# Changes to an antibody Fv against a ubiquitin-like domain-containing protein

Target, a ubiquitin-like domain-containing protein from Lachnospiraceae: MIVLTICTEYNNGKIDVSVKPEQRIRDVLDILNDNSALTLEVPPEGISVRSWRQKTYVNPYLTFKQAGIRHGDRLTVM

Starting Fv, with its heavy chain (HC) and light chain (LC) each numbered sequentially: VH: QITLKESGPTLVKPTQTLTLTCTFSGFSLSTPGIHASWIRQPPGKALEWLASIYFRGQKSYNPSLKSRLTVTKDTSKNQVVLTMTNMDPVDTATYYCARLYEGAFDYWGQGTLVTVSS VL: DIQMTQSPSSLSTSVGDRVTITCRASQDISDGLAWYQQKPGKAPKLLIYDADSLQSGVASRFSGSGSGTDFTFTISSLQPEDVATYFCQQYYIPPRTFGQGTKLEIK

Computed backbone of the complex, before any changes:
């Protein structure tokens, strides 16, 4: 389990979430949106995920491990 | 060639509602990951972000102006519209639309000066 | 809201000189910072994004550096066409905020 901060650029969306490294980023975002824990619409094509520690945009179809995401990382979704 | 063009009135009276339209050319607002924003610049002052409308229709507003702002998008016309209510002389500024891509404003319109006075 | 403070407010220098402009954020913004050039009567033009990445089609004499709270924009050798106002802008935490600008002049 790793703990991340996931933010949006709208509605002041921010949540600390515990995820498994083997989960896909997209699947976690879908769960958070479905549970109203993060105010996203359905995450379609065109969603961008910025990893601030890595200074890069990550592919949301990857797992957190494949994307190189680590405990304590902050991600911004837009 | 990517271009953005602001259109709307250049003079409004205090308390009136301003409506500005941004027309995009050279790319489609249906392009995934491409968003739009409105920014203004009072004469001789800093730029101020007003609103963004995201690819999927989500909206974000400057909290200091949120009660006065509405942004909408018409993908079929390749246009974004800003509405700002209860205009005041302090709102006199050049209003820009801009393309938002991965955090930065990579293309801007030429801007339109809106003067608010009697 | 994150305040962006630029220094200096204005700068007058000679063609060929190295120009340095700084931008300070009121809190850590990682590398979520862009630099824009605005010539009189014109819209801003994006020069640098992600603190240090050069935008496509921008001259290589422009560069950026920094992370966290302190950022630097550099023109390695000032050209006459570089007369403009330069703004930083953060996009790490909403609302997006701009620096007050640095007016750059020749002489």
């Amino acid at each position: 389990m790793i703990v991340l901060t996931i933010c949006t650029e709208y509605n002041n969306g921010k949540i600390d979430v515990s995820v498994k490294p083997e989960q896909r980023i997209r699947d976690v975002l879908d769960i958070l949106n479905d549970n109203s824990a993060l105010t996203l619409e359905v995450p379609p094509e065109g969603i961008s995920v910025r990893s601030w520690r890595q200074k890069t945009y990550v592919n949301p179809y990857l797992t957190f491990k494949q994307a190189g995401i680590r405990h304590g990382d902050r991600l911004t979704v837009m | 060639q990517i271009t953005l063009k602001e259109s709307g009135p250049t003079l409004v009276k205090p308390t009136q509602t301003l409506t500005l339209t941004c027309t995009f050319s050279g790319f489609s607002l249906s392009t995934p990951g491409i968003h739009a924003s409105w920014i203004r610049q009072p004469p001789g002052k800093a730029l101020e972000w007003l609103a963004s409308i995201y690819f999927r229709g989500q909206k974000s507003y400057n909290p200091s102006l949120k009660s006065r702002l509405t942004v909408t998008k018409d993908t079929s016309k390749n246009q974004v519209v800003l509405t700002m209510t209860n205009m005041d002389p302090v709102d006199t500024a050049t209003y820009y639309c801009a393309r938002l891509y991965e955090g930065a404003f990579d293309y801007w319109g030429q801007g339109t000066l809106v003067t608010v006075s009697s | 809201d994150i305040q962006m403070t630029q220094s200096p407010s204005s700068l007058s220098t000679s063609v060929g000189d190295r120009v340095t402009i700084t931008c300070r954020a009121s809190q850590d913004i990682s590398d979520g910072l862009a630099w824009y050039q605005q010539k009189p009567g014109k819209a801003p033009k994006l020069l640098i994004y992600d603190a240090d990445s050069l935008q496509s089609g921008v001259a290589s004499r422009f560069s950026g550096s920094g992370s966290g709270t302190d950022f630097t924009f550099t023109i390695s050798s000032l050209q006459p066409e570089d007369v403009a106002t330069y703004f930083c802008q953060q996009y790490y935490i909403p609302p997006r905020t701009f620096g007050q600008g640095t007016k750059l002049e020749i002489k």

All complexes here are computer models, so structures and binding outcomes alike are predicted rather than measured.

## Round 1: LC Y92D

Does the LC Y92D variant bind the target more tightly than the starting baseline does?

Result: No, far less tightly, as predicted. In CDR-L3, Y92 rests against target W52 and R74. Aspartate could pair with the arginine but has no ring to lay against either residue, and no reliable complex emerges.

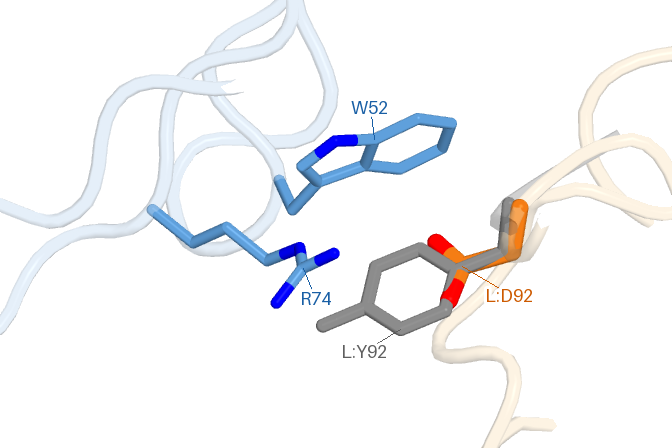
LC Y92D laid onto the baseline pose near target W52 and R74, with the old side chain gray, the new one orange and target residues blue. Only one of the repeated predictions is pictured each time, with dashes for its possible hydrogen bonds; only those that persist from model to model count as bonds in the text.

## Round 2: HC F55Y

Is predicted binding better after HC F55Y, or not?

Result: Better, yes. In CDR-H2, phenylalanine only grazes target G46, whereas tyrosine sits against it. HC E102 also settles against target S48, so a closer fit may explain the gain. This variant becomes the baseline.

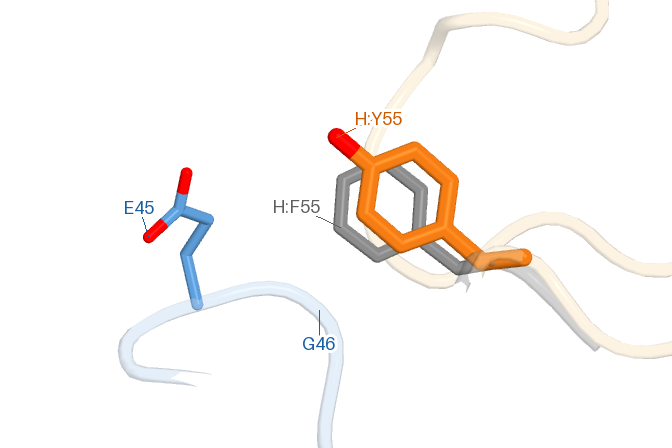
HC F55Y beside target E45 and G46.

## Round 3: LC D31W/Y92K

Does the LC D31W/Y92K variant bind the target less well than the baseline?

Result: Yes, less well in the model. LC D31W, in CDR-L1, trades a salt bridge to target R50 for contact with target W52. LC K92 still touches W52 but brings positive charge close to target R74. The pose moves, and either charge change could contribute. The baseline stays.

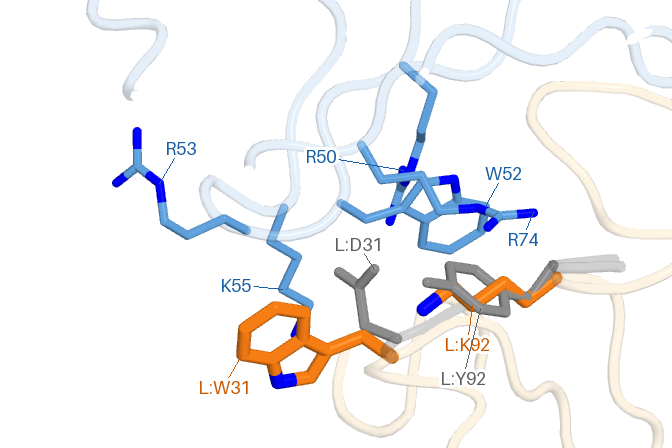
LC D31W/Y92K with target R50, W52, R53, K55 and R74.

## Round 4: HC P32N

Would you expect HC P32N to destabilise the complex?

Result: Yes, it is predicted to be greatly destabilised. This CDR-H1 proline lies against target E45 and may also hold its loop in shape. The asparagine variant cannot be placed with confidence, leaving its contacts unknown. Proline is kept.

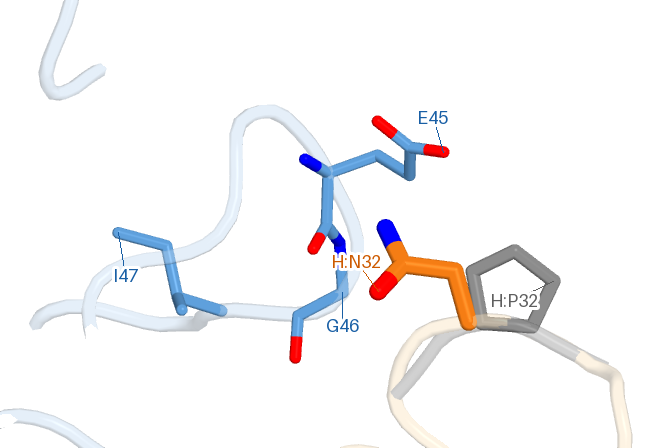
HC P32N laid onto the baseline pose near target E45, G46 and I47.

## Round 5: LC S30W

Would LC S30W likely compromise the binder's hold on the target?

Result: Yes, the predicted hold is severely compromised. LC S30 touches target W52 and hydrogen-bonds to its backbone. Tryptophan lacks the hydroxyl and may be too bulky here, though the model finds no dependable pose to check this against. Serine stays.

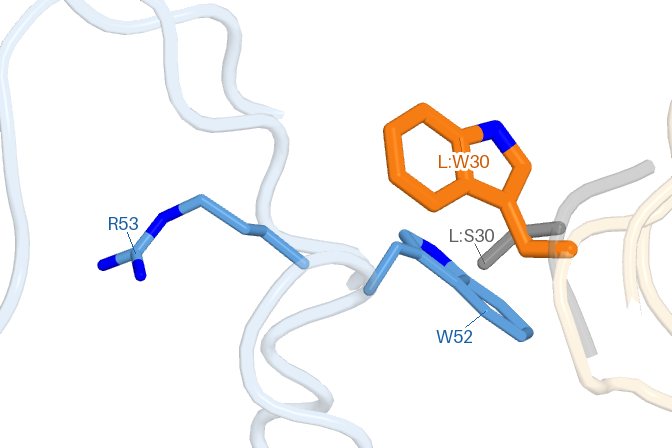
LC S30W beside target W52 and R53.

## Round 6: HC E102Q

Hypothetically, would HC E102Q make this binder worse at binding the target or better?

Result: Worse, by prediction. In CDR-H3, both residues hydrogen-bond to target S48, lean on target Y57 and bond to it through their own backbone. Glutamine drops the charge and the close packing against S48, while LC P94 gains contact with target N12. These small differences do not clearly explain the decline. The baseline stands.

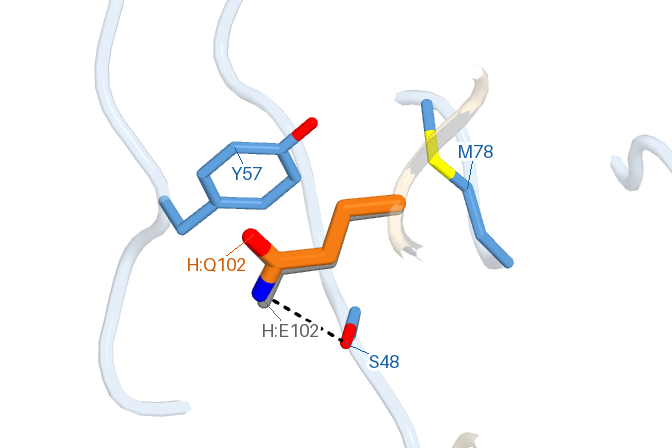
HC E102Q with target S48, Y57 and M78.

## Round 7: HC Y54L

Does the HC Y54L variant bind the target more tightly than the baseline does?

Result: No, about as tightly in the model. In CDR-H2, Y54 hydrogen-bonds to target E9 and presses against E9 and Y10. Leucine only brushes target E9 and M78, and HC E102 loses target S48. New packing may compensate, as HC H35 and L100 meet target M78 and HC Q58 meets target T39. The baseline keeps tyrosine.

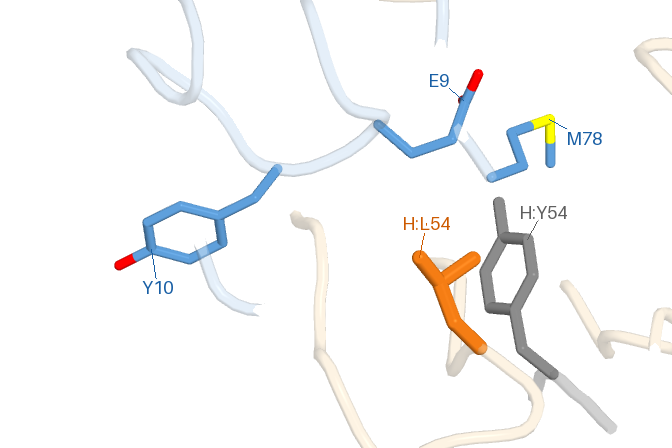
HC Y54L with target E9, Y10 and M78.

## Round 8: HC Y54T

Is predicted binding better after HC Y54T, or not?

Result: Not better; it is worse. Threonine keeps contact with target Y10 and hydrogen-bonds to target E41 instead of E9. Despite some new contacts elsewhere, HC P32 parts from target E45. The small polar side chain may fill this space poorly, and the change is dropped.

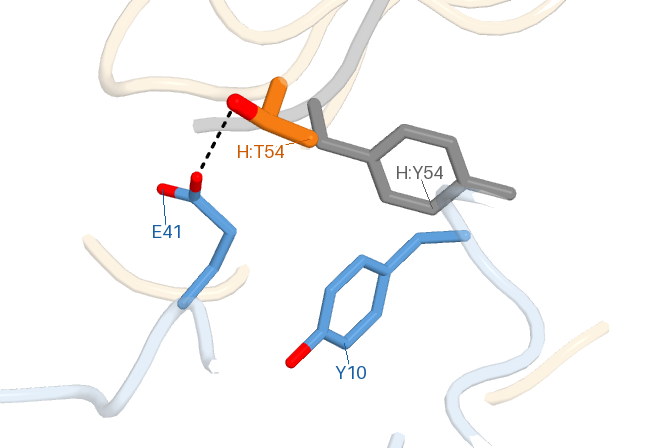
HC Y54T near target Y10 and E41, with the old binder laid onto the new pose.

## Round 9: HC Y54D

Does the HC Y54D variant bind the target less well than the baseline?

Result: Yes, it is predicted to bind less well. Aspartate hydrogen-bonds to target Y10 but leaves the similarly charged target E9, and HC P32 again loses target E45. Since leucine is tolerated and two small polar residues are not, hydrophobic bulk seems to matter more here than a hydrogen bond. Tyrosine stays.

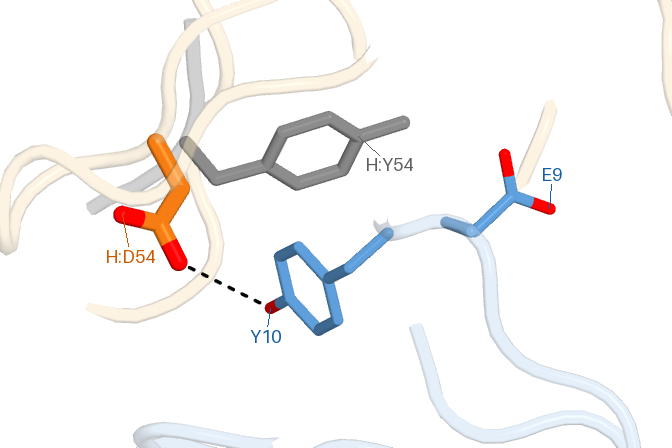
HC Y54D beside target E9 and Y10.

## Round 10: HC E102N/LC S30Y

Would you expect HC E102N/LC S30Y to destabilise the complex?

Result: Yes, strong destabilisation is expected. The HC change shortens and neutralises the side chain that reaches target S48 and Y57, while the LC change puts a large ring where serine meets target W52. No trustworthy pose results, and this round cannot separate the two effects. The baseline is unchanged.

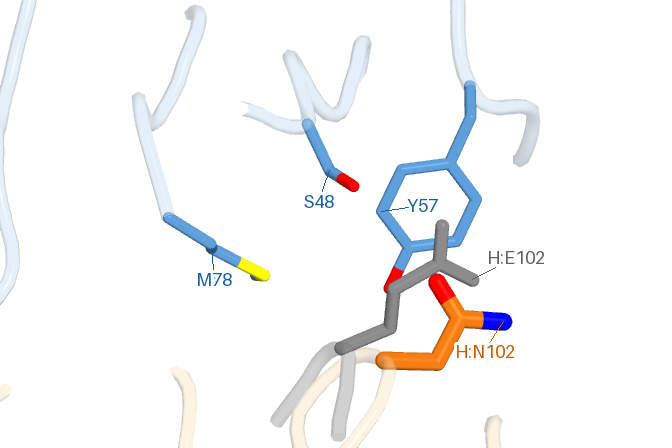
HC E102N laid onto the baseline pose near target S48, Y57 and M78.

## Round 11: HC Y55F/E102N

Would HC Y55F/E102N likely compromise the binder's hold on the target?

Result: Unlikely; the predicted hold tightens greatly, and this becomes the baseline. HC F55 lies against target G46, as tyrosine does. HC N102 keeps the backbone bond to target Y57, adds hydrogen bonds to target R50 and the K55 backbone, and touches target T56. The Fv repositions: HC G33 bonds to target S48 and Y57, and HC H35 to S48, while HC P32 and LC S30 lose their contacts.

Because Y55F restores the starting residue, E102N alone accounts for the gain over the start. Its short amide may suit the target's strand backbone. That casts suspicion on LC S30Y in round 10, although HC position 55 also differs there.

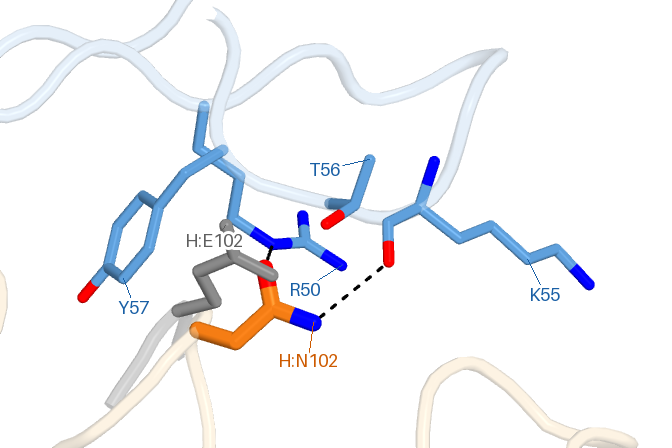
HC E102N with target R50, K55, T56 and Y57, the old binder laid onto the new pose.

## Round 12: HC H35N/R56I

Hypothetically, would HC H35N/R56I make binding worse or better?

Result: Far worse, as modelled. HC R56 hydrogen-bonds to the backbone of target L40, V42, P43 and M78, a job suited to arginine's reach and many donors. Isoleucine merely rests on target Y10 and P43. HC N35 loses histidine's bond to target S48 and scarcely reaches M78. The pose moves, and either change could be responsible. Neither is kept.

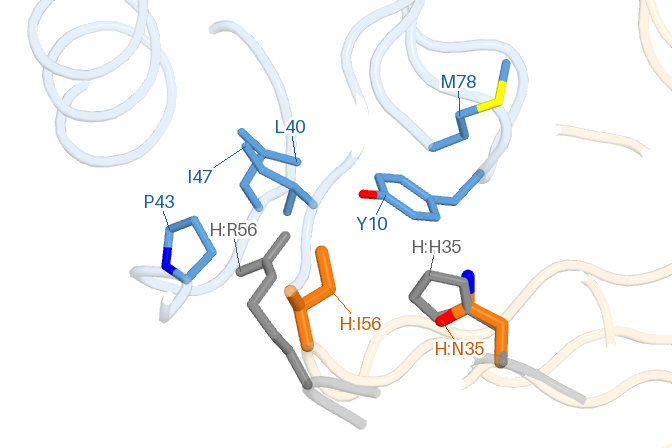
HC H35N/R56I with target Y10, L40, P43, I47 and M78, the old binder laid onto the new pose.

## Round 13: LC D50S/Y92T

Does the LC D50S/Y92T variant bind more tightly than the baseline does?

Result: No, predicted binding is far weaker. Serine removes the CDR-L2 charge that pairs with target R50, and threonine removes the ring lying against target W52 and R74. The variant has no convincing placement, and the two losses cannot be weighed separately. The baseline stays.

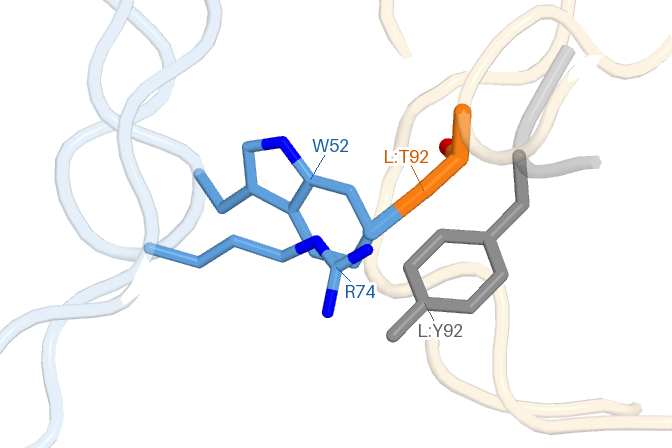
LC Y92T beside target W52 and R74.

## Round 14: HC Y101R/LC R96N

Is predicted binding better after HC Y101R/LC R96N, or not?

Result: Not better; it is much worse. HC Y101 leans on target Y57, and LC R96 forms a salt bridge with target E9. Neither replacement keeps a consistent contact, and the altered pose costs HC G33 and H35 their hydrogen bonds to the target. Either change may be at fault, and both are dropped.

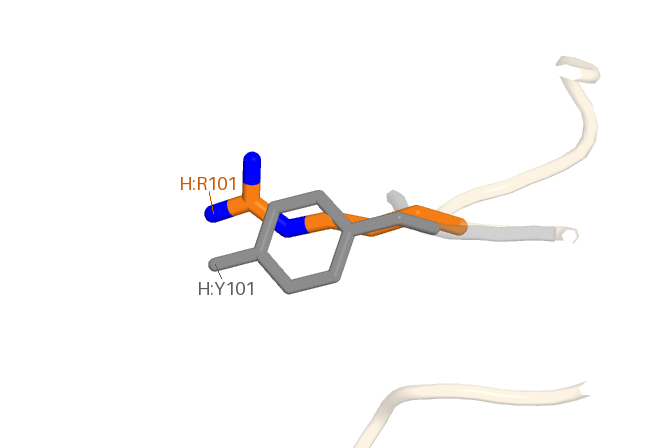
HC Y101R, with the old binder laid onto the new pose and no target residue close enough to draw.

## Round 15: HC L100I

Does the HC L100I variant bind the target less well than the baseline?

Result: No, it is predicted to bind better. Both side chains only skim target E9, so direct contact does not explain the gain. Isoleucine branches nearer the backbone and may adjust CDR-H3: HC N102 gains packing against target R50 and a bond to the Y57 backbone. LC P94 also reaches target E9, though HC G33 loses its bond to target S48. The change is kept.

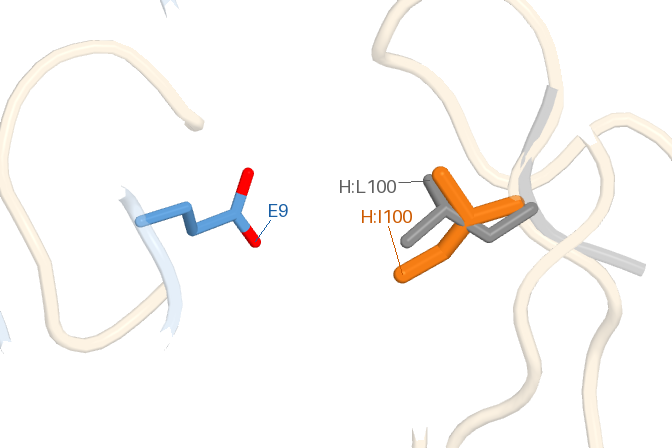
HC L100I beside target E9.

## What this target wants from a binder

The best design overall is the start plus HC L100I/E102N, with far better predicted binding: VH: QITLKESGPTLVKPTQTLTLTCTFSGFSLSTPGIHASWIRQPPGKALEWLASIYFRGQKSYNPSLKSRLTVTKDTSKNQVVLTMTNMDPVDTATYYCARIYNGAFDYWGQGTLVTVSS VL: DIQMTQSPSSLSTSVGDRVTITCRASQDISDGLAWYQQKPGKAPKLLIYDADSLQSGVASRFSGSGSGTDFTFTISSLQPEDVATYFCQQYYIPPRTFGQGTKLEIK

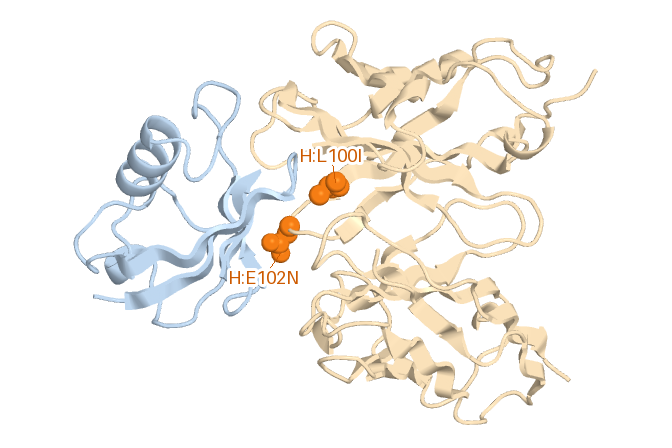
The whole final complex, target pale blue and binder pale orange, with side chains that differ from the start as orange spheres.

In CDR-H3, the predictions favor asparagine at HC 102, bonding to target R50, K55 and Y57, and isoleucine at HC 100. At HC 54, near target E9, Y10 and M78, they favor tyrosine or leucine over small polar residues. HC 55 sets a ring against target G46, with tyrosine preferred in the earlier pose. At LC 92 they favor tyrosine against target W52 and R74, as every variant replacing it fares worse.

Paired changes give less specific support for keeping HC R56 against the target's L40–I47 loop, HC H35 by target S48, HC Y101 on target Y57, and the salt bridges from LC D50 to target R50 and LC R96 to target E9.

The predictions disfavor large rings at LC 30 and asparagine in place of HC P32, though both warnings come from the earlier pose. They also argue against breaking the salt bridges or placing positive charge beside target R74.